# Minibinder variants against a Rhodocyclaceae TIR domain-containing protein

The target was a TIR domain-containing protein from a Rhodocyclaceae bacterium.

Target sequence: MSKTDARRAVLDALARSARRWRTPAGLARDTGLAEDKVVRILDGAREVVRGSRAGSGGQPLYALRDKRDEGAEAPPAIVEEEPMAAGAPLRFLSLLPLDASMRRLRDAVGRALREAGAEAVFIDEAVIGAAWVDHVVALIRGSDAVVADVTRQAGNVMFELGVAHGQGKPLILLVRDDVDAELPSDLAGFQYLTYSPDNLRGLVDRLQRTARHLGNRRRAVR

Starting binder: MIRYKVKYGDFTITFVLNPDADVIFIDVTKDGKEAALAIFSSGHILPLNSDDEELKEIVKSEEFKKFVKDVVREHLEKYFPIEED

Modelled complex:
């Protein structure tokens, strides 16, 4: 069989395969060619891509480049199931107003949490269509802690804090120092961080320390 | 907590789930830029924060959302079954 015929046979086998990703051994069976010859053809063909995941017997996986771009088929993946990992950063759900005037506060909170070795999750856009309450309840349950601005004492924020408290999540409450806000007595036992909208340095420092303390506590329990 | 990592072209995508929660957090990295999403048991996907505007638009695309759903259905369904709308 000529080199041109062998190359054509391998490419045809890839094109006709019901599976996108194939091993050299499988292609050798389909074509009747020696496995080492199949590998040489695959490695030299620009129409072919090599996957990152190993197939049967530890063999590399190969696919046609154009077929790789078809449909919803996922590329080969490395699956990593993490055991209960020491050192995974805490994920804070940040319940902060989304309007542009609050961008400096969101950035400061994000920076403080990252510098403390935590991750911040913010909702950048309004949720449309779905049951927002159920989504917020799920986000809180999937998070390690919550940071929220309670300056406006909006009913939805107070509800969400009740959910978070009922789920046993640590709460960090932020209050502007330039408004006359009366906080409900039910919240009197929580830690409040006051902040000036014109100078967020004090808030960043206190939030960073609080988040670092929570992260240290989780590591000690493990 | 379960982490399932997928490489998709230039993307590294990590699905982070607590089996007791009705949400998977999804962390996307491309060329050092980051974006986050959440997927709920309803199948709804909510874009979260990103430090790059181009990546933010990519993860909001219907193509990327379909890819995310397909990964969950194909690889994570025993931990996180998704309802169909």
């Amino acid at each position: 069989m000529s080199k041109t015929d062998a190359r054509r046979a391998v490419l045809d086998a890839l094109a006709r395969s019901a599976r996108r990703w194939r091993t050299p051994a499988g292609l050798a069976r389909d074509t009747g060619l020696a496995e080492d010859k199949v590998v040489r053809i695959l490695d030299g063909a620009r129409e072919v891509v090599r996957g990152s995941r190993a197939g049967s017997g530890g063999q590399p996986l190969y696919a046609l480049r154009d077929k790789r771009d078809e449909g919803a088929e996922a590329p080969p993946a490395i699956v990593e199931e993490e055991p209960m990992a020491a050192g995974a950063p805490l994920r804070f759900l940040s319940l902060l107003p989304l309007d542009a005037s609050m961008r400096r506060l969101r950035d400061a909170v994000g920076r403080a949490l990252r510098e403390a070795g935590a991750e911040a999750v913010f909702i950048d856009e309004a949720v449309i269509g779905a049951a927002w309450v159920d989504h917020v309840v799920a986000l809180i349950r999937g998070s390690d802690a919550v940071v929220a601005d309670v300056t406006r004492q909006a009913g939805n924020v107070m509800f969400e804090l009740g959910v978070a408290h009922g789920q046993g999540k640590p709460l960090i409450l932020l209050v502007r120092d330039d408004v006359d806000a009366e906080l409900p007595s039910d919240l009197a036992g929580f830690q409040y961080l006051t902040y000036s909208p014109d100078n967020l340095r004090g808030l960043v420092d206190r939030l960073q320390r609080t988040a670092r303390h929570l992260g240290n506590r989780r590591r000690a329990v493990r | 907590m379960i982490r399932y990592k997928v490489k998709y072209g230039d993307f590294t995508i990590t699905f982070v789930l607590n089996p007791d929660a009705d949400v998977i957090f999804i962390d996307v990295t491309k060329d050092g830029k980051e974006a986050a999403l959440a997927i709920f048991s309803s199948g709804h996907i909510l874009p979260l924060n990103s430090d790059d505007e181009e990546l933010k638009e990519i993860v909001k695309s219907e193509e990327f959302k379909k890819f995310v759903k397909d990964v969950v259905r194909e690889h994570l369904e025993k931990y996180f079954p998704i309802e169909e709308d």

All structures and binding outcomes here came from computation, and none was measured.

## 1. Arg3 and Leu46

With lysine in place of Arg3 and alanine in place of Leu46, the complex showed unchanged predicted binding. Arg3 had formed a salt bridge with target Glu82. In a shifted pose, Lys3 made a backbone hydrogen bond to that residue and packed against it and neighboring Met84. Ala46 gave up leucine's contact with target Val127, while binder Ser42 gained a hydrogen bond to target His135. Gains and losses may have balanced.

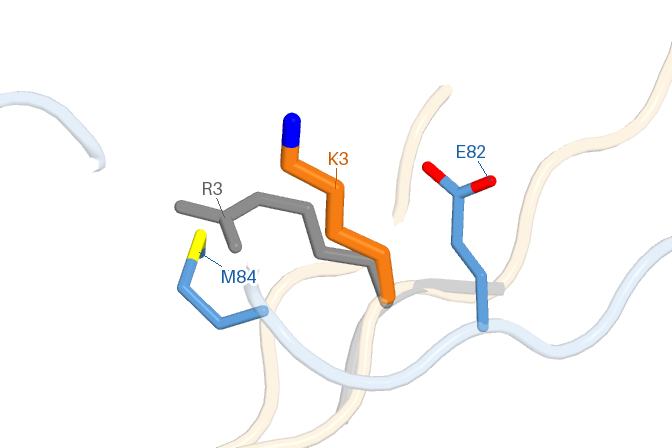
Lysine in place of Arg3 near target Glu82 and Met84, with the old side chain overlaid in gray, the new one in orange and target residues in blue. The close-ups each come from a single predicted structure, whose polar contacts are dashed; only those that persist from model to model count as bonds in the text.

## 2. Tyr4

For the variant with phenylalanine in place of Tyr4, predicted affinity fell sharply, and no reliable pose emerged. Tyr4, on the binder's first strand, had rested against target Val79. Only a hydroxyl was removed, and that packing contact does not explain its importance.

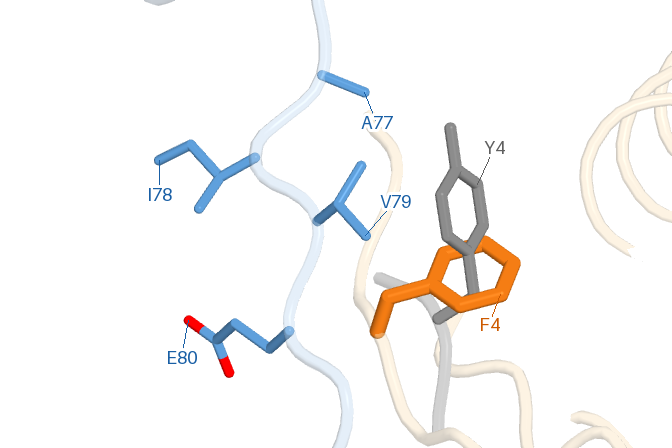
Phenylalanine in place of Tyr4, overlaid on the earlier pose beside target Ala77 through Glu80.

## 3. Asp70

Asparagine in place of Asp70 had no real effect on predicted binding. The aspartate, on the binder's second helix, had no consistent target partner, and asparagine only grazed target Glu73. The starting design remained the running best.

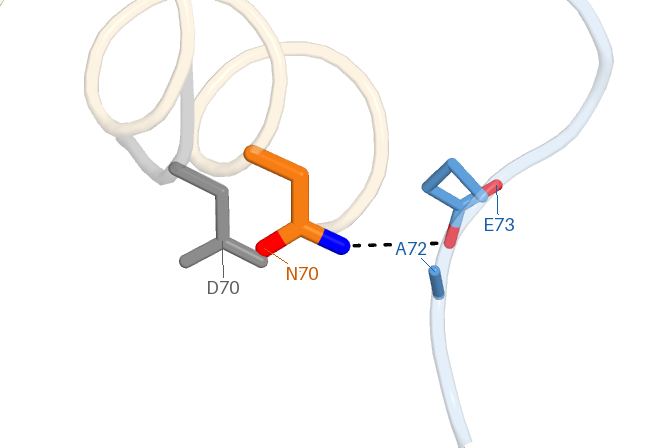
Asparagine in place of Asp70 near target Ala72 and Glu73.

## 4. Ile2

Arginine in place of Ile2 gave a better predicted binder. Isoleucine had only brushed target Glu81, whereas arginine formed a salt bridge with it. A positive side chain plausibly suits this loop, where the target has three glutamates in a row. Although binder Arg3 stopped packing against target Glu82, this variant became the running best.

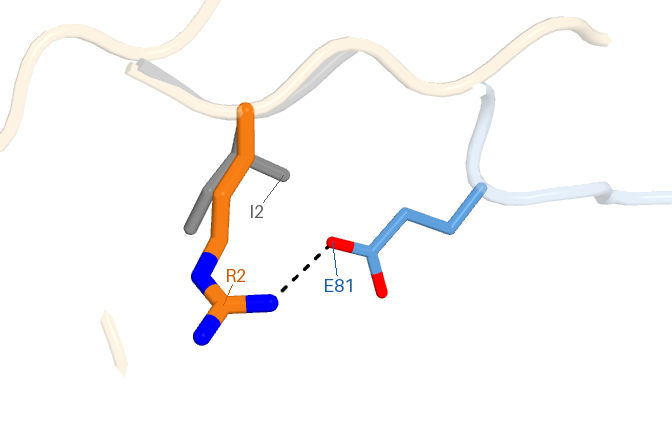
Arginine in place of Ile2 beside target Glu81, with the old binder overlaid.

## 5. Phe25 and Asp70

Given isoleucine in place of Phe25 and glutamate in place of Asp70, the variant was expected to fall far short of the running best. From the binder's third strand, Phe25 had lain against target Arg91, Leu139 and Gly142. The smaller, branched isoleucine reached only Arg91, a likely source of the loss. Position 70 stayed peripheral, just skimming target Arg19.

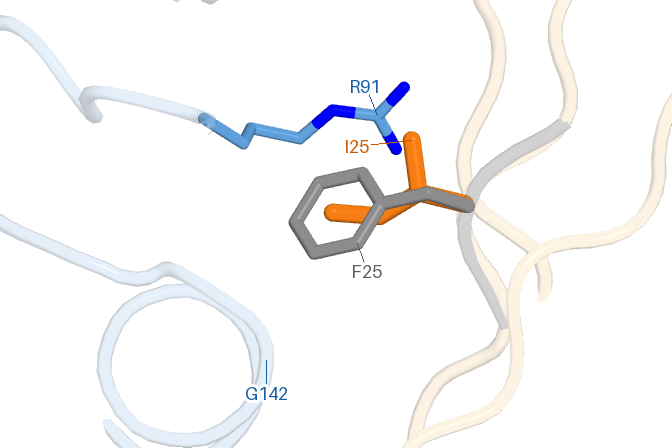
Isoleucine in place of Phe25 near target Arg91 and Gly142, with the old binder overlaid.

## 6. Ala21 and Val23

Following glutamine in place of Ala21 and asparagine in place of Val23, modelled binding was severely impaired, with no dependable pose. Ala21 had packed against target Arg141 and hydrogen-bonded through its backbone to target Arg53. Val23 had covered target Ala138 and Leu139. A polar amide may suit that hydrophobic helix face poorly, but either replacement could have been responsible.

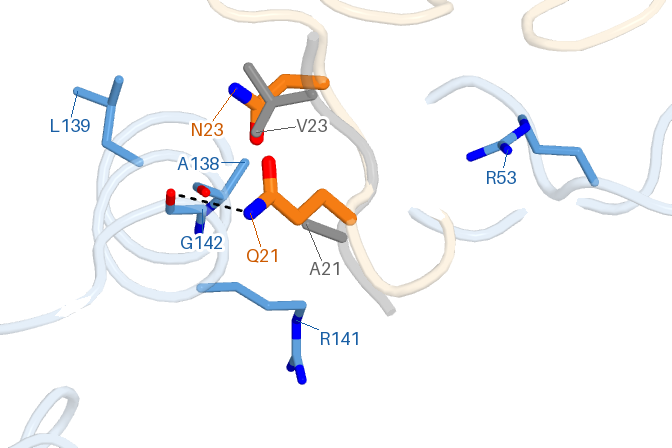
Glutamine in place of Ala21 and asparagine in place of Val23, with target Arg53, Ala138, Leu139, Arg141 and Gly142.

## 7. Asp70

With glutamate alone in place of Asp70, predicted affinity stayed level. The longer side chain settled against target Pro75, which aspartate had only grazed. Its harmlessness here pointed to Ile25 as the main problem in variant 5.

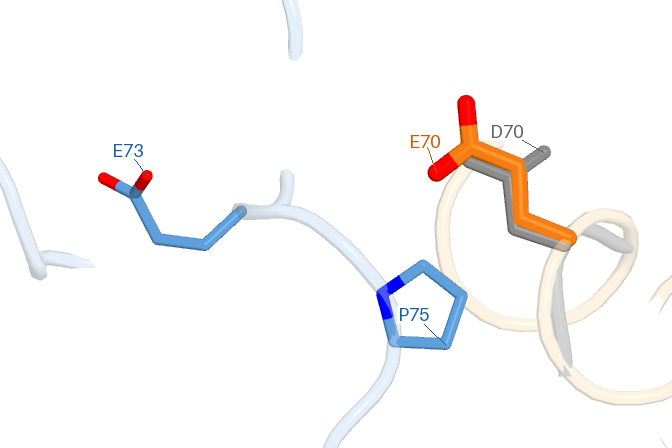
Glutamate in place of Asp70 near target Glu73 and Pro75, with the old binder overlaid.

## 8. Phe25 and Asp70

Introduced together, tryptophan in place of Phe25 and arginine in place of Asp70 had no appreciable effect on computed binding. Tryptophan kept phenylalanine's partners, added target Val121 and hydrogen-bonded to the backbone of target Gly142. Arg70 packed against target Glu73 and Pro75 and bonded to the Glu73 backbone. Binder Val23, however, lost touch with target Leu139, and the added contacts brought no net benefit.

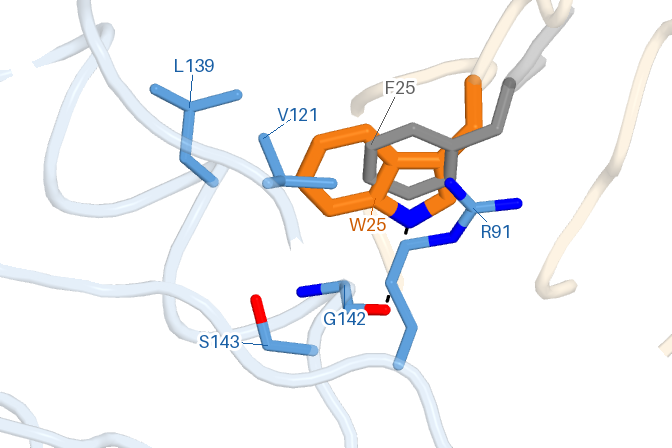
Tryptophan in place of Phe25 among target Arg91, Val121, Leu139, Gly142 and Ser143.

## 9. Lys69 and Tyr79

Histidine in place of Lys69 and arginine in place of Tyr79 made a much worse predicted binder, without a trustworthy pose. Lys69 had no lasting target contact, and Tyr79 had only brushed target Ser52 and Arg53. Such light contacts do not account for the result.

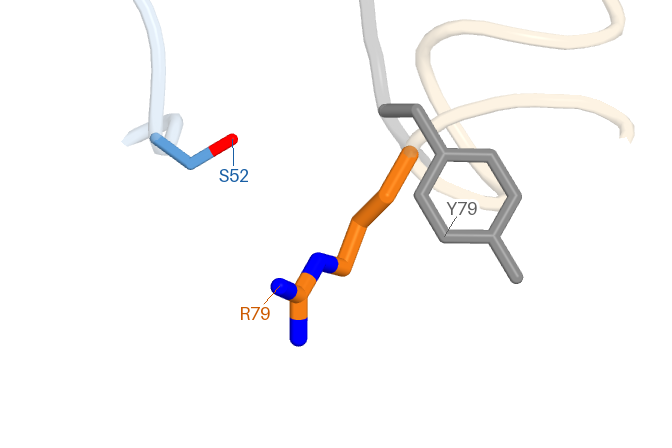
Arginine in place of Tyr79, overlaid on the earlier pose near target Ser52.

## 10. Pro19 and Ala21

Given tyrosine in place of Pro19 and aspartate in place of Ala21, the variant was expected to bind less well than the running best. Both original loop residues had made backbone hydrogen bonds to target Arg53. The pose moved, Tyr19 found no steady partner, and Asp21 kept its bond but lost alanine's packing against target Arg141. New contacts elsewhere, including a salt bridge from binder Asp85 to target Arg22, apparently did not compensate.

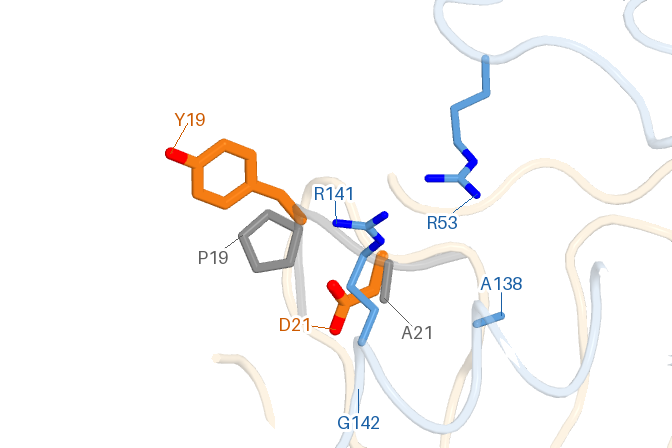
Tyrosine in place of Pro19 and aspartate in place of Ala21, with target Arg53, Ala138, Arg141 and Gly142.

## 11. Lys5 and Arg73

With glycine in place of Lys5 and lysine in place of Arg73, the complex showed greatly impaired predicted binding and no credible pose. Lys5 had paired backbone to backbone with target Glu80, and binder Arg73 had formed a salt bridge with target Asp69. Flexible glycine may have loosened the first strand, though the two effects were not separated.

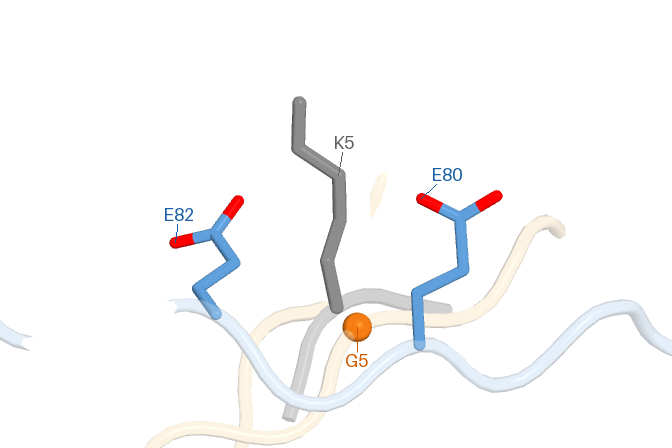
Glycine in place of Lys5, overlaid on the earlier pose beside target Glu80 and Glu82.

## 12. Arg3 and Phe25

For proline in place of Arg3 with valine in place of Phe25, predicted affinity dropped steeply, and the pose was unresolved. Proline lacks a backbone NH and could have disrupted the hydrogen bonding between position 3 and target Glu82. Valine was probably too short to span target Arg91, Leu139 and Gly142 as the ring had.

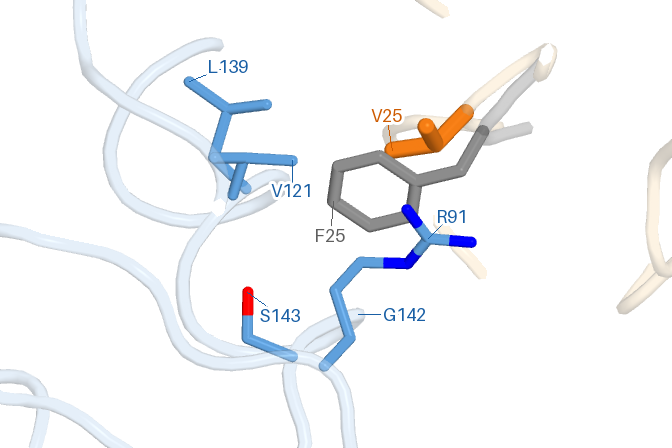
Valine in place of Phe25, overlaid on the earlier pose among target Arg91, Val121, Leu139, Gly142 and Ser143.

## 13. Phe25

On its own, tryptophan in place of Phe25 left modelled binding essentially unchanged. It again reached target Val121 and bonded to the backbone of target Gly142, and binder Val23 again lost target Leu139. The bulkier ring may have gained its contacts at its neighbor's expense.

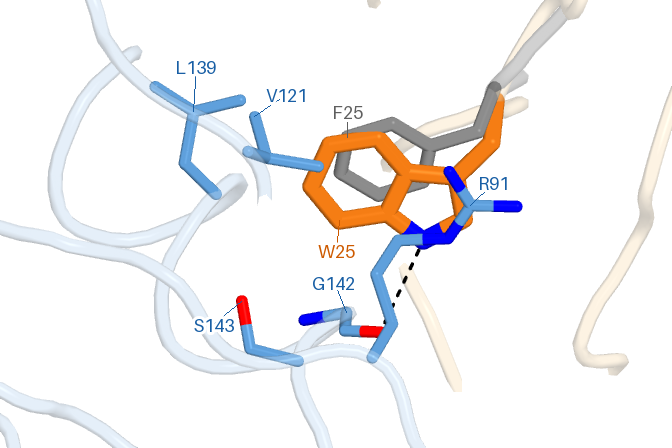
Tryptophan in place of Phe25 beside target Arg91, Val121, Leu139, Gly142 and Ser143.

## 14. Arg3

Methionine in place of Arg3 produced a far worse predicted binder. The pose shifted, position 3 lost its backbone bond to target Glu82, and binder Val23 left target Leu139. Methionine can make the same backbone bonds, and lysine had been tolerated in variant 1, so positive charge may help hold this strand against the acidic loop.

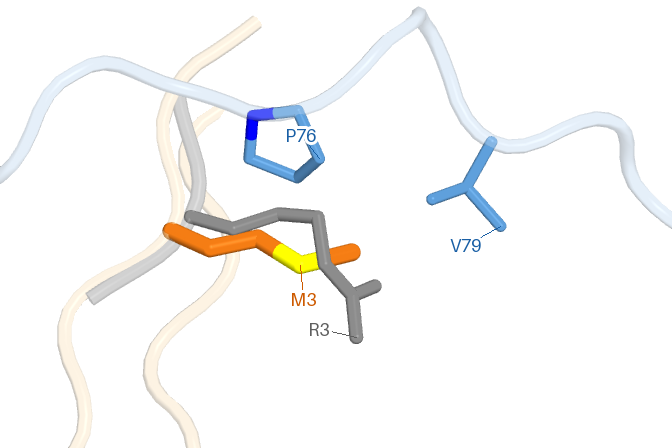
Methionine in place of Arg3 with target Pro76 and Val79, and the old binder overlaid.

## 15. Arg2 and Ala21

Given proline in place of Arg2 and arginine in place of Ala21, the variant was expected to trail the running best. Proline gave up the salt bridge to target Glu81. In the altered pose, Arg21 held none of alanine's contacts with target Arg53 and Arg141, perhaps because like charges repelled. A new salt bridge from binder Arg3 to target Glu119 did not make up the difference.

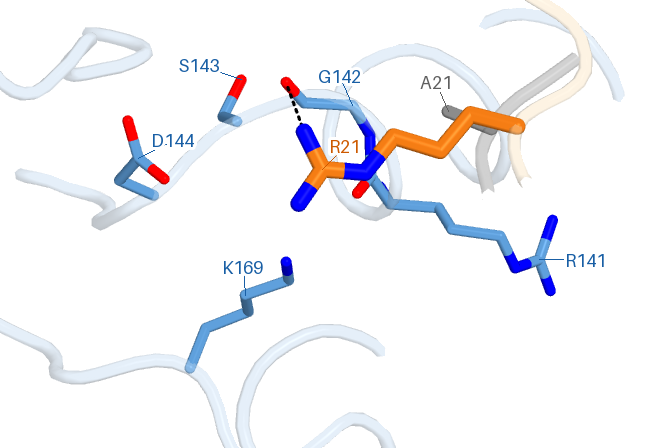
Arginine in place of Ala21 with target Arg141 through Asp144 and Lys169, and the old binder overlaid.

## 16. Phe25 and Ser42

Following tyrosine in place of Phe25 and aspartate in place of Ser42, the complex showed improved predicted binding. Tyrosine preserved the ring's contacts, added target Val121 and hydrogen-bonded to the backbone of target Leu139. Unlike tryptophan, it left binder Val23 against Leu139. Ser42 had only grazed target His135, whereas aspartate packed against it and formed a hydrogen bond. Binder Asn18 also gained a bond to the backbone of target Arg141. Neither replacement was tested alone, and both were carried forward.

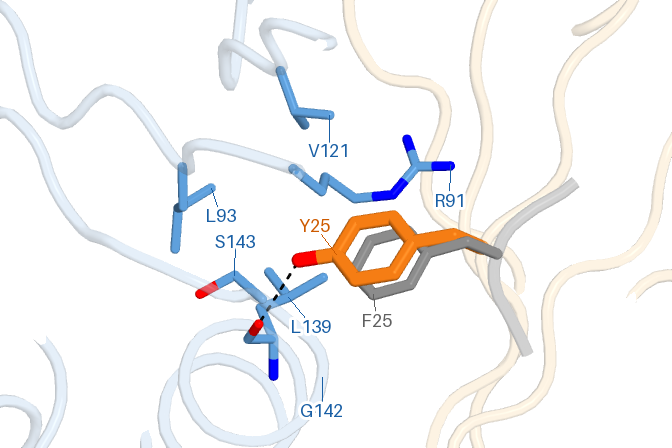
Tyrosine in place of Phe25 among target Arg91, Leu93, Val121, Leu139, Gly142 and Ser143.

## What this target wants

The best design overall was variant 16, which carried Arg2, Tyr25 and Asp42 and was predicted to bind far better than the starting binder.

Final binder: MRRYKVKYGDFTITFVLNPDADVIYIDVTKDGKEAALAIFSDGHILPLNSDDEELKEIVKSEEFKKFVKDVVREHLEKYFPIEED

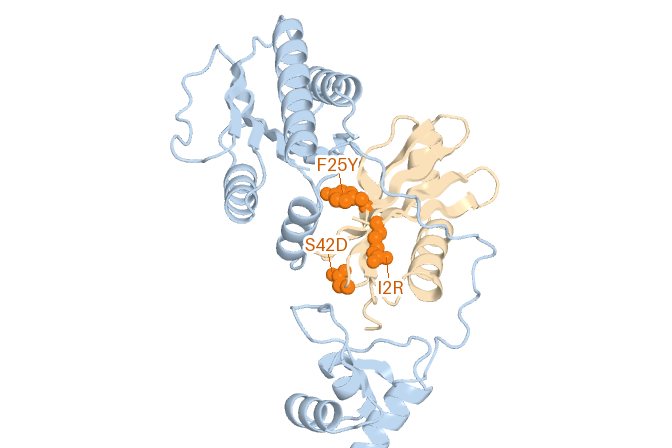
The final complex, with the target in pale blue, the binder in pale orange and the replaced side chains as orange spheres.

Along the target's Val79 to Glu82 loop, the predictions favored a binder strand with positive side chains at positions 2, 3 and 5, backbone pairing, and tyrosine at position 4. Against the target helix from His135 to Gly142, they favored an aromatic ring at binder position 25, with small Ala21 and hydrophobic Val23 nearby. The best combination paired Tyr25 with a hydrogen-bonding Asp42.

Other contacts were retained but never tested. Binder Phe40 packed on the same helix, Leu48 and Asn49 met target Val121 to Ile123, and Asp27, Lys56 and Lys60 formed salt bridges with target Arg91, Asp124 and Glu125, respectively.

The predictions argued against uncharged residues at binder position 3 and small branched ones at 25. Variants with proline or glycine in the first strand, or larger polar residues at 21, also fared poorly, though always alongside another replacement. Position 70 tolerated several side chains without any predicted gain.